# Designing a minibinder for a head decoration protein

The target is a head decoration protein from Pseudomonadota.

Target sequence: MTDYTNNPWMPGVVTDAFIPDQLIAGDLKLVTDTVSVGGSAVHPRGTVLGMITATGVWIPSVKTATDGSQVPAAILIDQCDTTIVSPQTAGIYVMGEFNFNAITYDVSWGVKGSPAALAALKTAFVPTNIFIKTPVSANDPT

Starting binder: GKESKKEEEKQRMKQLKMIVKRMIMIIKQMIAIMKANPDGDDEEAKNLLKALAANLKMLMKLYKKVAAQ

Backbone model:
């Protein structure tokens, strides 16, 4: 018996739902660079990175660091595994507009998704060409 | 206008202006730190100045890259 209310292909409208790759926000032309990424961990796409000034190696930015990486300056383009070979050659965005809800950052910047983390990262990125935005859509659960 | 090259040139000019603005912001930050630490012996101030100088060098490289496109 077929239920009259069972729409076979549209059980709920998803036009306002999450886009699978939401890291890029806005129409500012992206600029990339190729660098050495370290940290001996697997870093997901969208990781907030800073550079160790002594070595030129990029690692996840830690707000309380003293090696230069406390100054975030880039967003990781693709997941980078630095657990076997470290540092690894990887692509970074050095200019662009990025979705706050799609970036990954150390807890020293704040709780993931919190207004405090947004404010801290926006402030830290002021001297860069990385612009952190909160895109808004209808039915967005954030 | 829907000229692809004209839109690309608009974006490049926008990018160059943004890069210059950020270089100026870094320079102002470095000057403020130096004024707050005139003896130059505060280790945290020295580390921050070094990181900002590296960031300024990266912005100069970025400017040249975008300008050459």
């Amino acid at each position: 018996m077929t239920d009259y209310t069972n729409n076979p292909w549209m059980p709920g409208v998803v036009t306002d739902a999450f886009i699978p790759d939401q890291l890029i926000a806005g129409d500012l032309k992206l600029v990339t660079d190729t660098v050495s990424v370290g940290g001996s961990a697997v870093h997901p796409r969208g990781t907030v990175l800073g550079m160790i000034t002594a070595t030129g190696v990029w690692i996840p930015s830690v707000k309380t660091a003293t090696d230069g990486s406390q100054v975030p300056a880039a967003i990781l383009i693709d997941q980078c595994d630095t657990t076997i070979v470290s540092p690894q050659t990887a692509g970074i965005y050095v200019m662009g507009e990025f979705n706050f809800n799609a970036i990954t950052y150390d807890v020293s910047w704040g709780v993931k998704g919190s207004p405090a983390a947004l404010a801290a990262l926006k402030t830290a990125f002021v001297p860069t060409n990385i612009f952190i935005k909160t895109p808004v859509s209808a039915n967005d659960p954030t | 206008g829907k000229e692809s090259k004209k839109e690309e040139e608009k974006q490049r000019m926008k990018q160059l202006k943004m890069i210059v603005k950020r270089m100026i912001m870094i320079i102002k930050q470095m000057i403020a730190i130096m004024k707050a630490n005139p003896d130059g012996d505060d280790e945290e101030a020295k580390n921050l100045l070094k990181a900002l100088a590296a960031n300024l060098k990266m912005l100069m490289k970025l400017y040249k890259k975008v300008a050459a496109q």

All structures and binding outcomes described here are computed predictions, and none has been measured in an experiment.

## The rim and the middle of the interface

The first trial is Q11→D, in the binder's first helix, where Q11 only brushes target D27, L28 and K29. Is predicted binding stronger or weaker? Weaker. The variant has no reliably modelled position on the target, perhaps because the new negative charge repels target D27. The starting binder remains the parent sequence, the design on which the next swap is made.

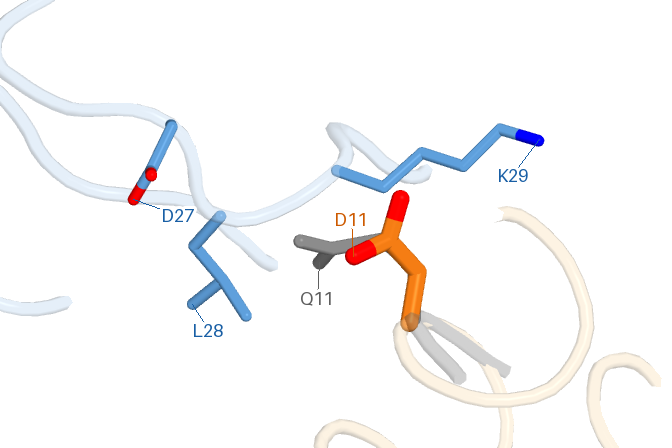
Q11→D near target D27, L28 and K29, with the old side chain gray, the new one orange and target residues blue. Here and below, any dashes link polar atoms that lie close in one sampled model; some don't hold up in repeat predictions, and the text doesn't count them.

In the binder's second helix, A51 grazes target T53, G68 and V71, while K57 has no lasting contact. Is A51→N/K57→M good or bad for predicted binding? Very good, and it becomes the parent sequence. N51 hydrogen-bonds to target Q70 and rests against V71, while M57 still has no partner. Elsewhere, binder M18 gains contact with target M95, and binder M25 and N55 with target P127. An amide reaching a polar group that alanine cannot is a plausible cause, but the swaps come together, so neither can be credited alone.

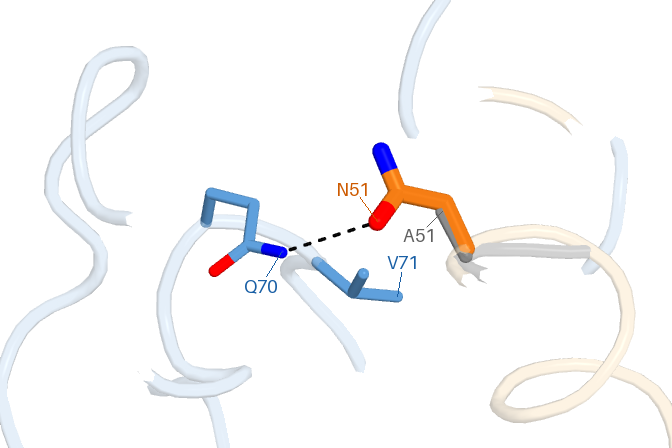
A51→N beside target Q70 and V71, with the old binder laid onto the new pose.

Binder M58, in the second helix, nestles against target M51, W58 and A73. Does M58→N weaken or strengthen the modelled association? It weakens it, and the swap is dropped. N58 keeps only a faint contact with target A73. A short, polar side chain probably cannot cover this hydrophobic patch as methionine does.

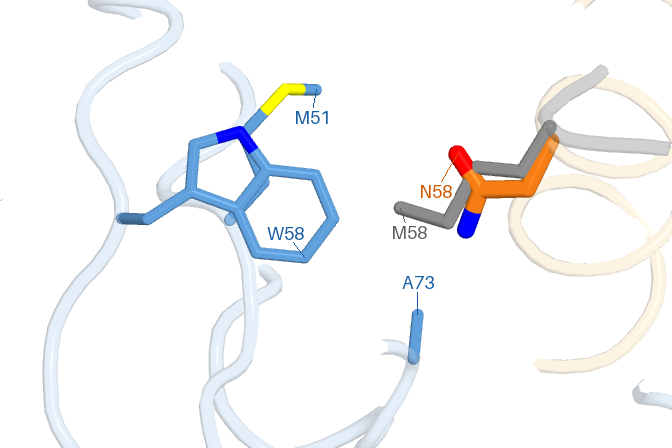
M58→N with target M51, W58 and A73.

Binder R22, in the first helix, hydrogen-bonds to the backbone of target V126 and T128 and lies against P127. What is the expected effect of R22→M? It is expected to diminish binding greatly, so R22 stays. The binder adopts a different pose, with M22 against target M51, W58 and A73. Methionine's side chain cannot donate hydrogen bonds, which suggests that those made by arginine help hold the helix in place.

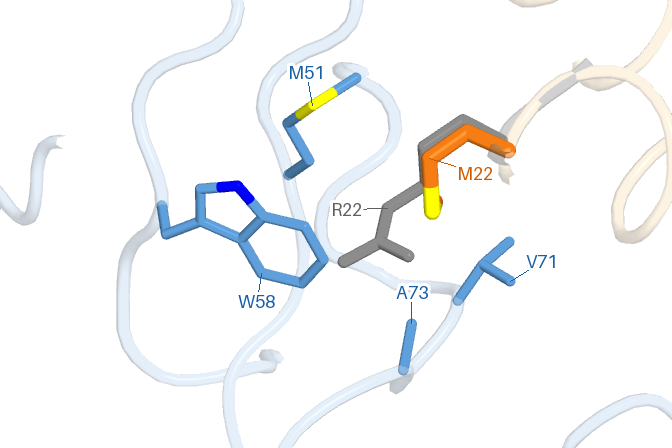
R22→M with target M51, W58, V71 and A73, the old binder laid onto the new pose.

Binder N55, in the second helix, leans on target P127. Could N55→A weaken the interaction? Yes, it is predicted to weaken it sharply, and the parent sequence is unchanged. A55 still touches target P127, so the contacts do not explain the loss.

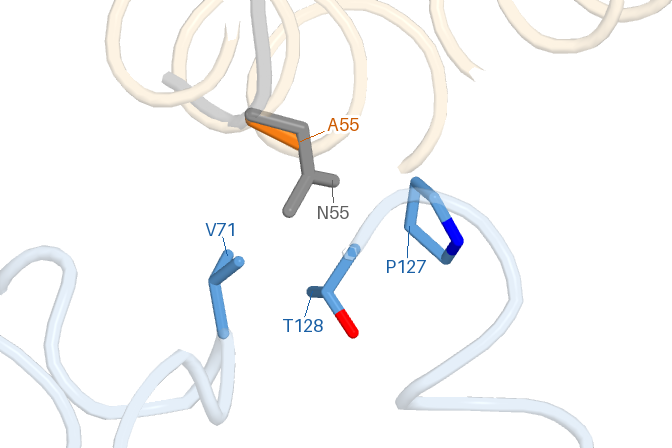
N55→A near target V71, P127 and T128.

## The hydrophobic surface around target W58 and M95

The swap M58→F replaces the binder methionine that meets target M51, W58 and A73. Is predicted binding stronger or weaker? Much weaker, so M58 is kept. No dependable pose emerges for the variant. Since asparagine also does worse here, the site seems to need a side chain that is both hydrophobic and flexible, and a rigid ring may not fit.

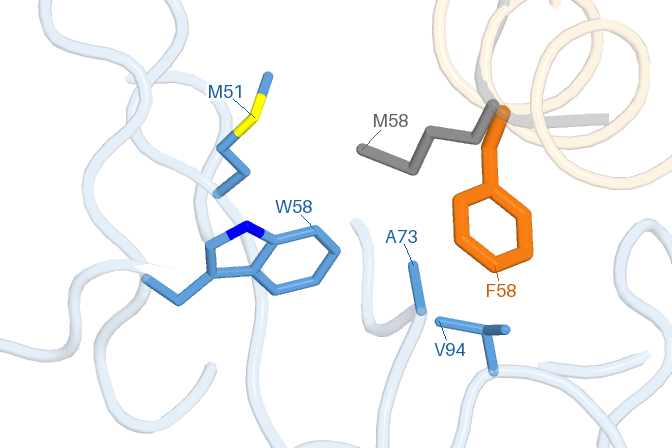
M58→F laid onto the earlier design's pose, with target M51, W58, A73 and V94.

One helical turn further along, binder L62 sits against target V31, M95 and N129. Is L62→F good or bad for predicted binding? Very bad, and it is set aside. The binder can no longer be placed with confidence. Phenylalanine is hydrophobic like leucine, so its greater bulk and flat shape are the likelier problem.

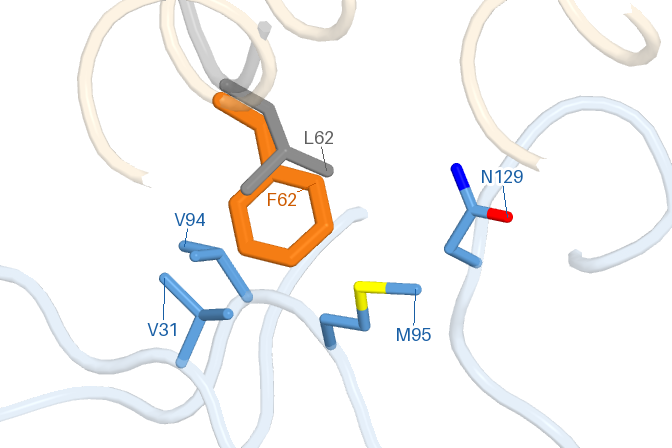
L62→F laid onto the earlier design's pose, with target V31, V94, M95 and N129.

Binder I19 reaches target M95 from the first helix. Does I19→T weaken or strengthen the modelled association? It weakens it greatly, and I19 stays. T19 forms a hydrogen bond to target N129 in place of the M95 contact, and binder Q15 loses its packing against target K29. The new bond apparently does not repay the lost nonpolar contact, perhaps because polar groups must give up water before they pair.

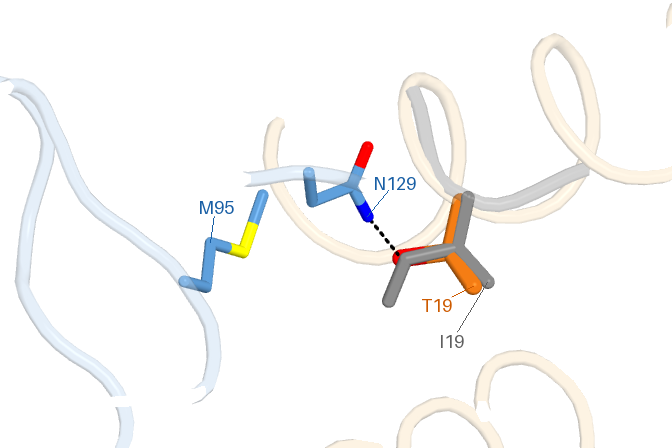
I19→T with target M95 and N129.

Binder M18 lies against target L28, M95 and F131, while binder K61 forms a salt bridge with target D33. What is the expected effect of M18→V/K61→G, with one swap in each helix? It is expected to diminish binding severely, and neither swap is kept. The variant has no trustworthy pose. Valine shortens a hydrophobic side chain, and glycine removes a charge and can loosen a helix, so either or both could be responsible.

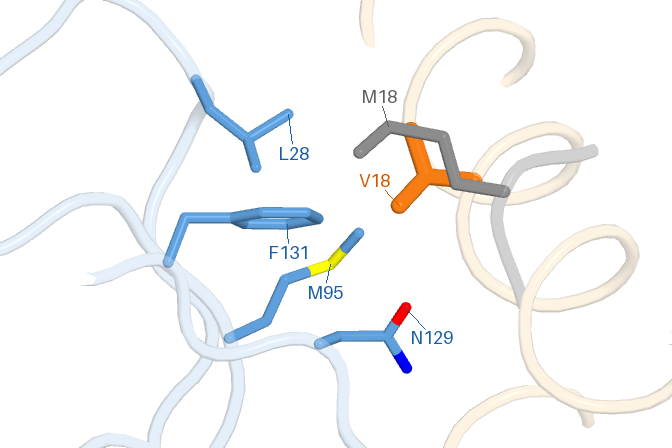
M18→V with target L28, M95, N129 and F131.

The swap M18→N alters only the binder residue facing target L28, M95 and F131. Could it weaken the interaction? Yes, the predicted loss is large, and the parent sequence stands. Again the pose is uncertain. This trial shows that position 18 matters by itself, probably because a small amide is a poor partner for three nonpolar side chains.

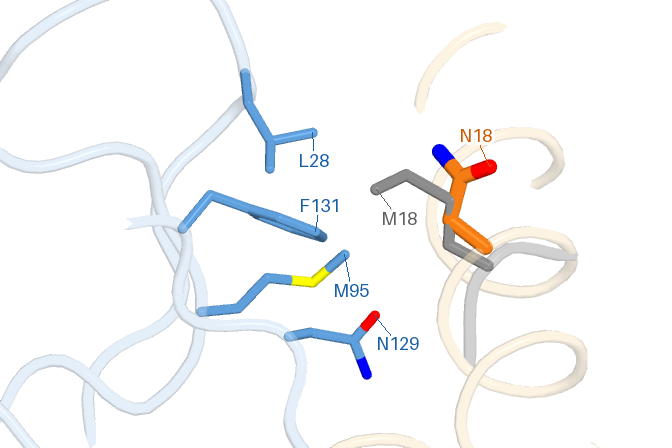
M18→N laid onto the earlier design's pose, with target L28, M95, N129 and F131.

## The binder's outer surface and the side facing target L28 and D33

Binder A36, in the first helix, has no regular contact with the target. With A36→K, is predicted binding stronger or weaker? Much weaker, so the swap is discarded. K36 makes no lasting contact either, and the interface offers no explanation. An effect on the binder's own fold is possible but unproven.

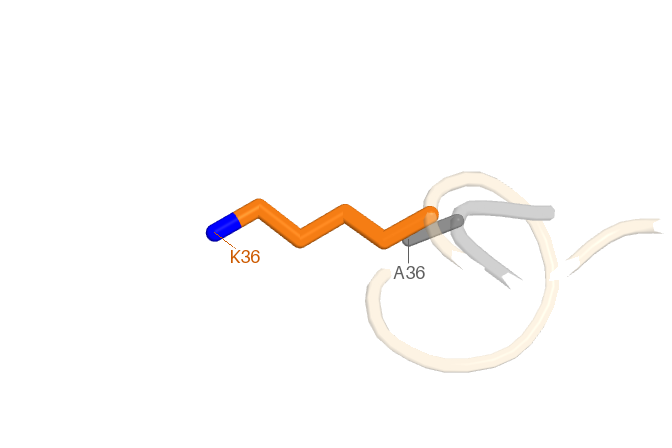
A36→K, with no target residue close enough to be drawn.

Binder K61 pairs its positive charge with target D33. Is K61→R good or bad for predicted binding? Good, and R61 enters the parent sequence. Arginine forms a salt bridge with the same aspartate. Its broad guanidinium group may meet the carboxylate more favorably, although the unchanged pairing does not itself account for the gain.

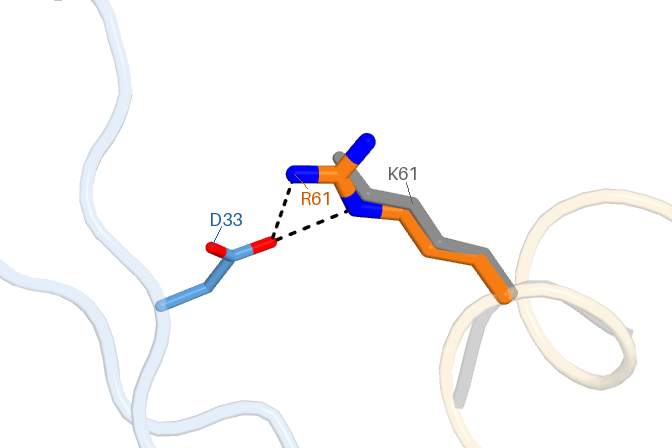
K61→R beside target D33.

The swap M18→Q puts a side chain of similar length where the binder's methionine touches target L28, M95 and F131. Does it weaken or strengthen the modelled association? It weakens it greatly, and M18 is retained. The variant finds no convincing placement. Taken with the asparagine and valine variants, this suggests that position 18 needs both reach and hydrophobic character.

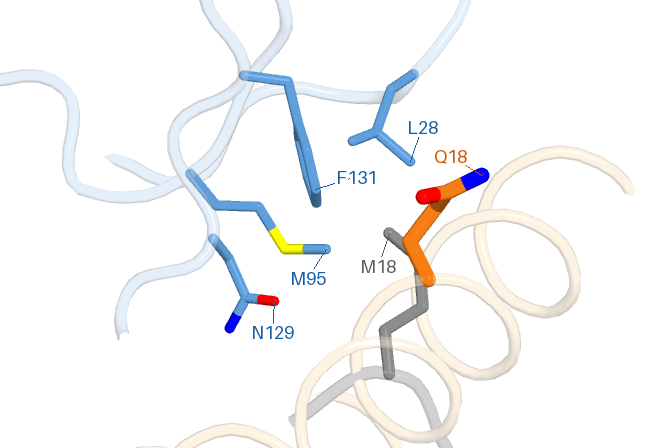
M18→Q with target L28, M95, N129 and F131.

## The target loops around P127 and V71

Binder R22 hydrogen-bonds to the backbone of target V126 and T128 and presses against P127 and T128, while Q69, at the binder's end, skims target K29. What is the expected effect of R22→I/Q69→Y? It is expected to diminish binding sharply, and both swaps are dropped. The pose changes, I22 meets target M51 and W58, and Y69 has no stable partner. The two effects cannot be separated, but the resemblance to R22→M fits the idea that arginine anchors the binder to this loop.

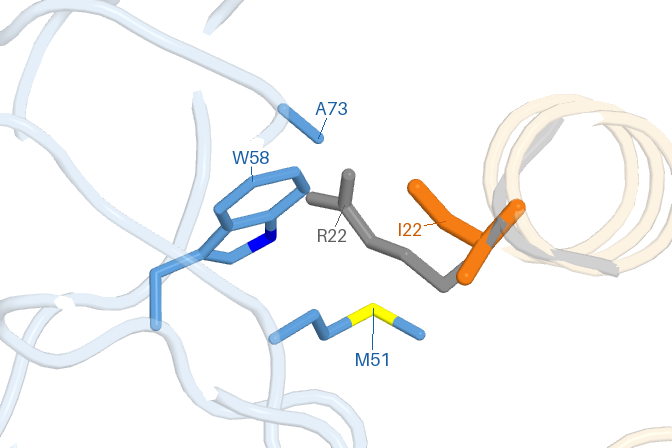
R22→I with target M51, W58 and A73, the old binder laid onto the new pose.

Binder L59, in the second helix, makes only glancing contact with target P127 and N129. Could L59→G weaken the interaction? Yes, it is predicted to do so severely, and L59 stays. No reliable complex is modelled. Because so little direct contact is at stake, a likely explanation is that glycine destabilizes the helix carrying binder M58 and L62.

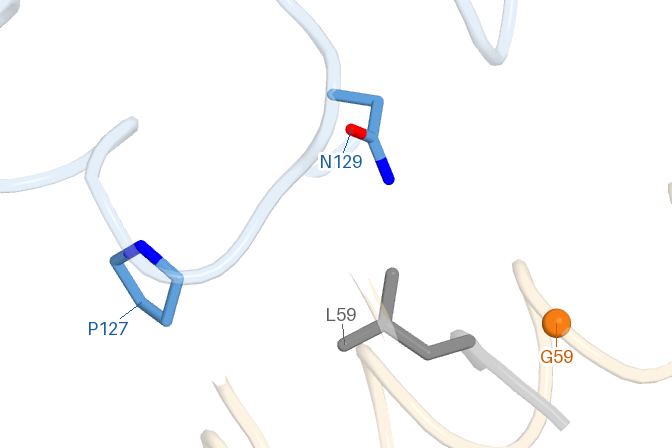
L59→G laid onto the earlier design's pose, with target P127 and N129.

The swap N55→I places a branched hydrophobic side chain where the binder's asparagine rests on target P127. Is predicted binding stronger or weaker? Much weaker, so N55 remains. I55 touches target V71 as well as P127, and binder Q69 gains a hydrogen bond to target K29. However, binder N51 loses its hydrogen bond to target Q70, and binder M58 loses contact with target M51. Isoleucine may disturb the fit of its neighbors, and since alanine also does poorly, asparagine's particular size or polarity seems to matter.

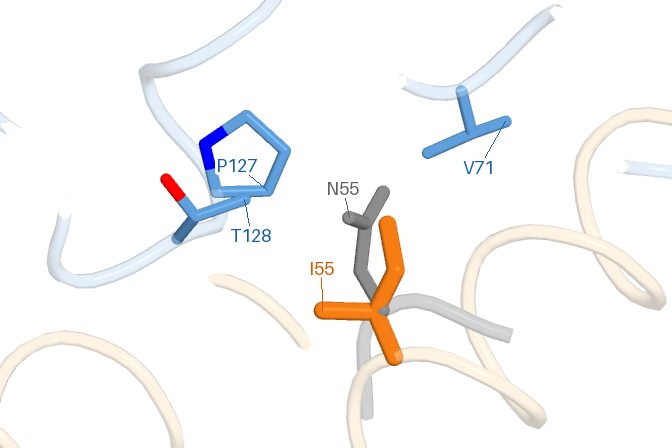
N55→I near target V71, P127 and T128.

Binder A54, in the second helix, has no consistent contact with the target. Is A54→I good or bad for predicted binding? Good, and the swap is carried forward. I54 settles against target T53 and V71, and binder L62 gains contact with target V94, although the salt bridge between binder R61 and target D33 is lost. The larger side chain probably fills a space that alanine leaves open, adding enough nonpolar contact to outweigh that loss.

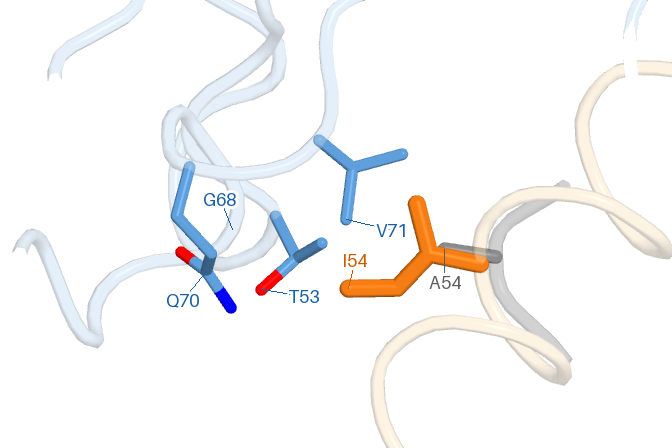
A54→I with target T53, G68, Q70 and V71.

## The whole interface

The best design overall carries A51→N/A54→I/K57→M/K61→R and is predicted to bind far better than the starting binder, with a confidently modelled interface.

Final binder: GKESKKEEEKQRMKQLKMIVKRMIMIIKQMIAIMKANPDGDDEEAKNLLKNLAINLMMLMRLYKKVAAQ

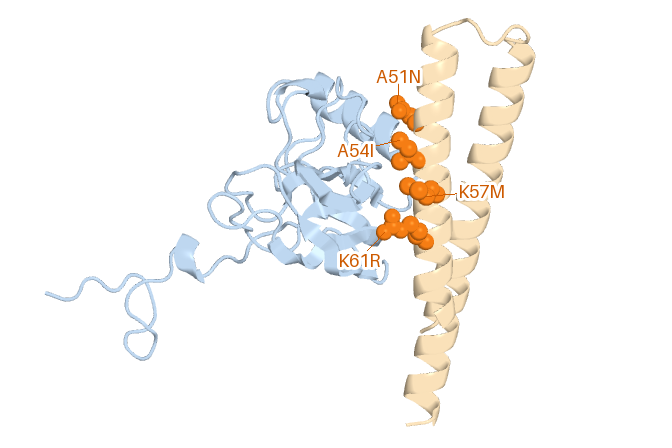
The final complex, with the target pale blue, the binder pale orange and the side chains that differ from the start as orange spheres.

The predictions favor a binder with closely fitted hydrophobic side chains on both helices. They favor methionine at binder position 18 against target L28, M95 and F131, methionine at 58 against target M51 and W58, leucine at 62 against target V31 and V94, and isoleucine at 54 against target T53 and V71.

Among polar residues, they favor binder R22 for its hydrogen bonds to the target backbone at V126 and T128, and binder N55 beside target P127. Binder N51 bonds to target Q70, though it is tested only together with M57. Arginine is preferred to lysine at binder position 61, even though its salt bridge is absent from the final model. Binder Q15, K50 and K65 also hydrogen-bond to the target backbone, and K65 pairs with target D33, but no trial varies them.

The predictions argue against polar replacements at binder positions 18, 19 and 58, phenylalanine at 58 or 62, and nonpolar replacements at 22 or 55. They also disfavor aspartate at 11, lysine at 36 and glycine at 59, so a binder position with little or no target contact should not be assumed free to change.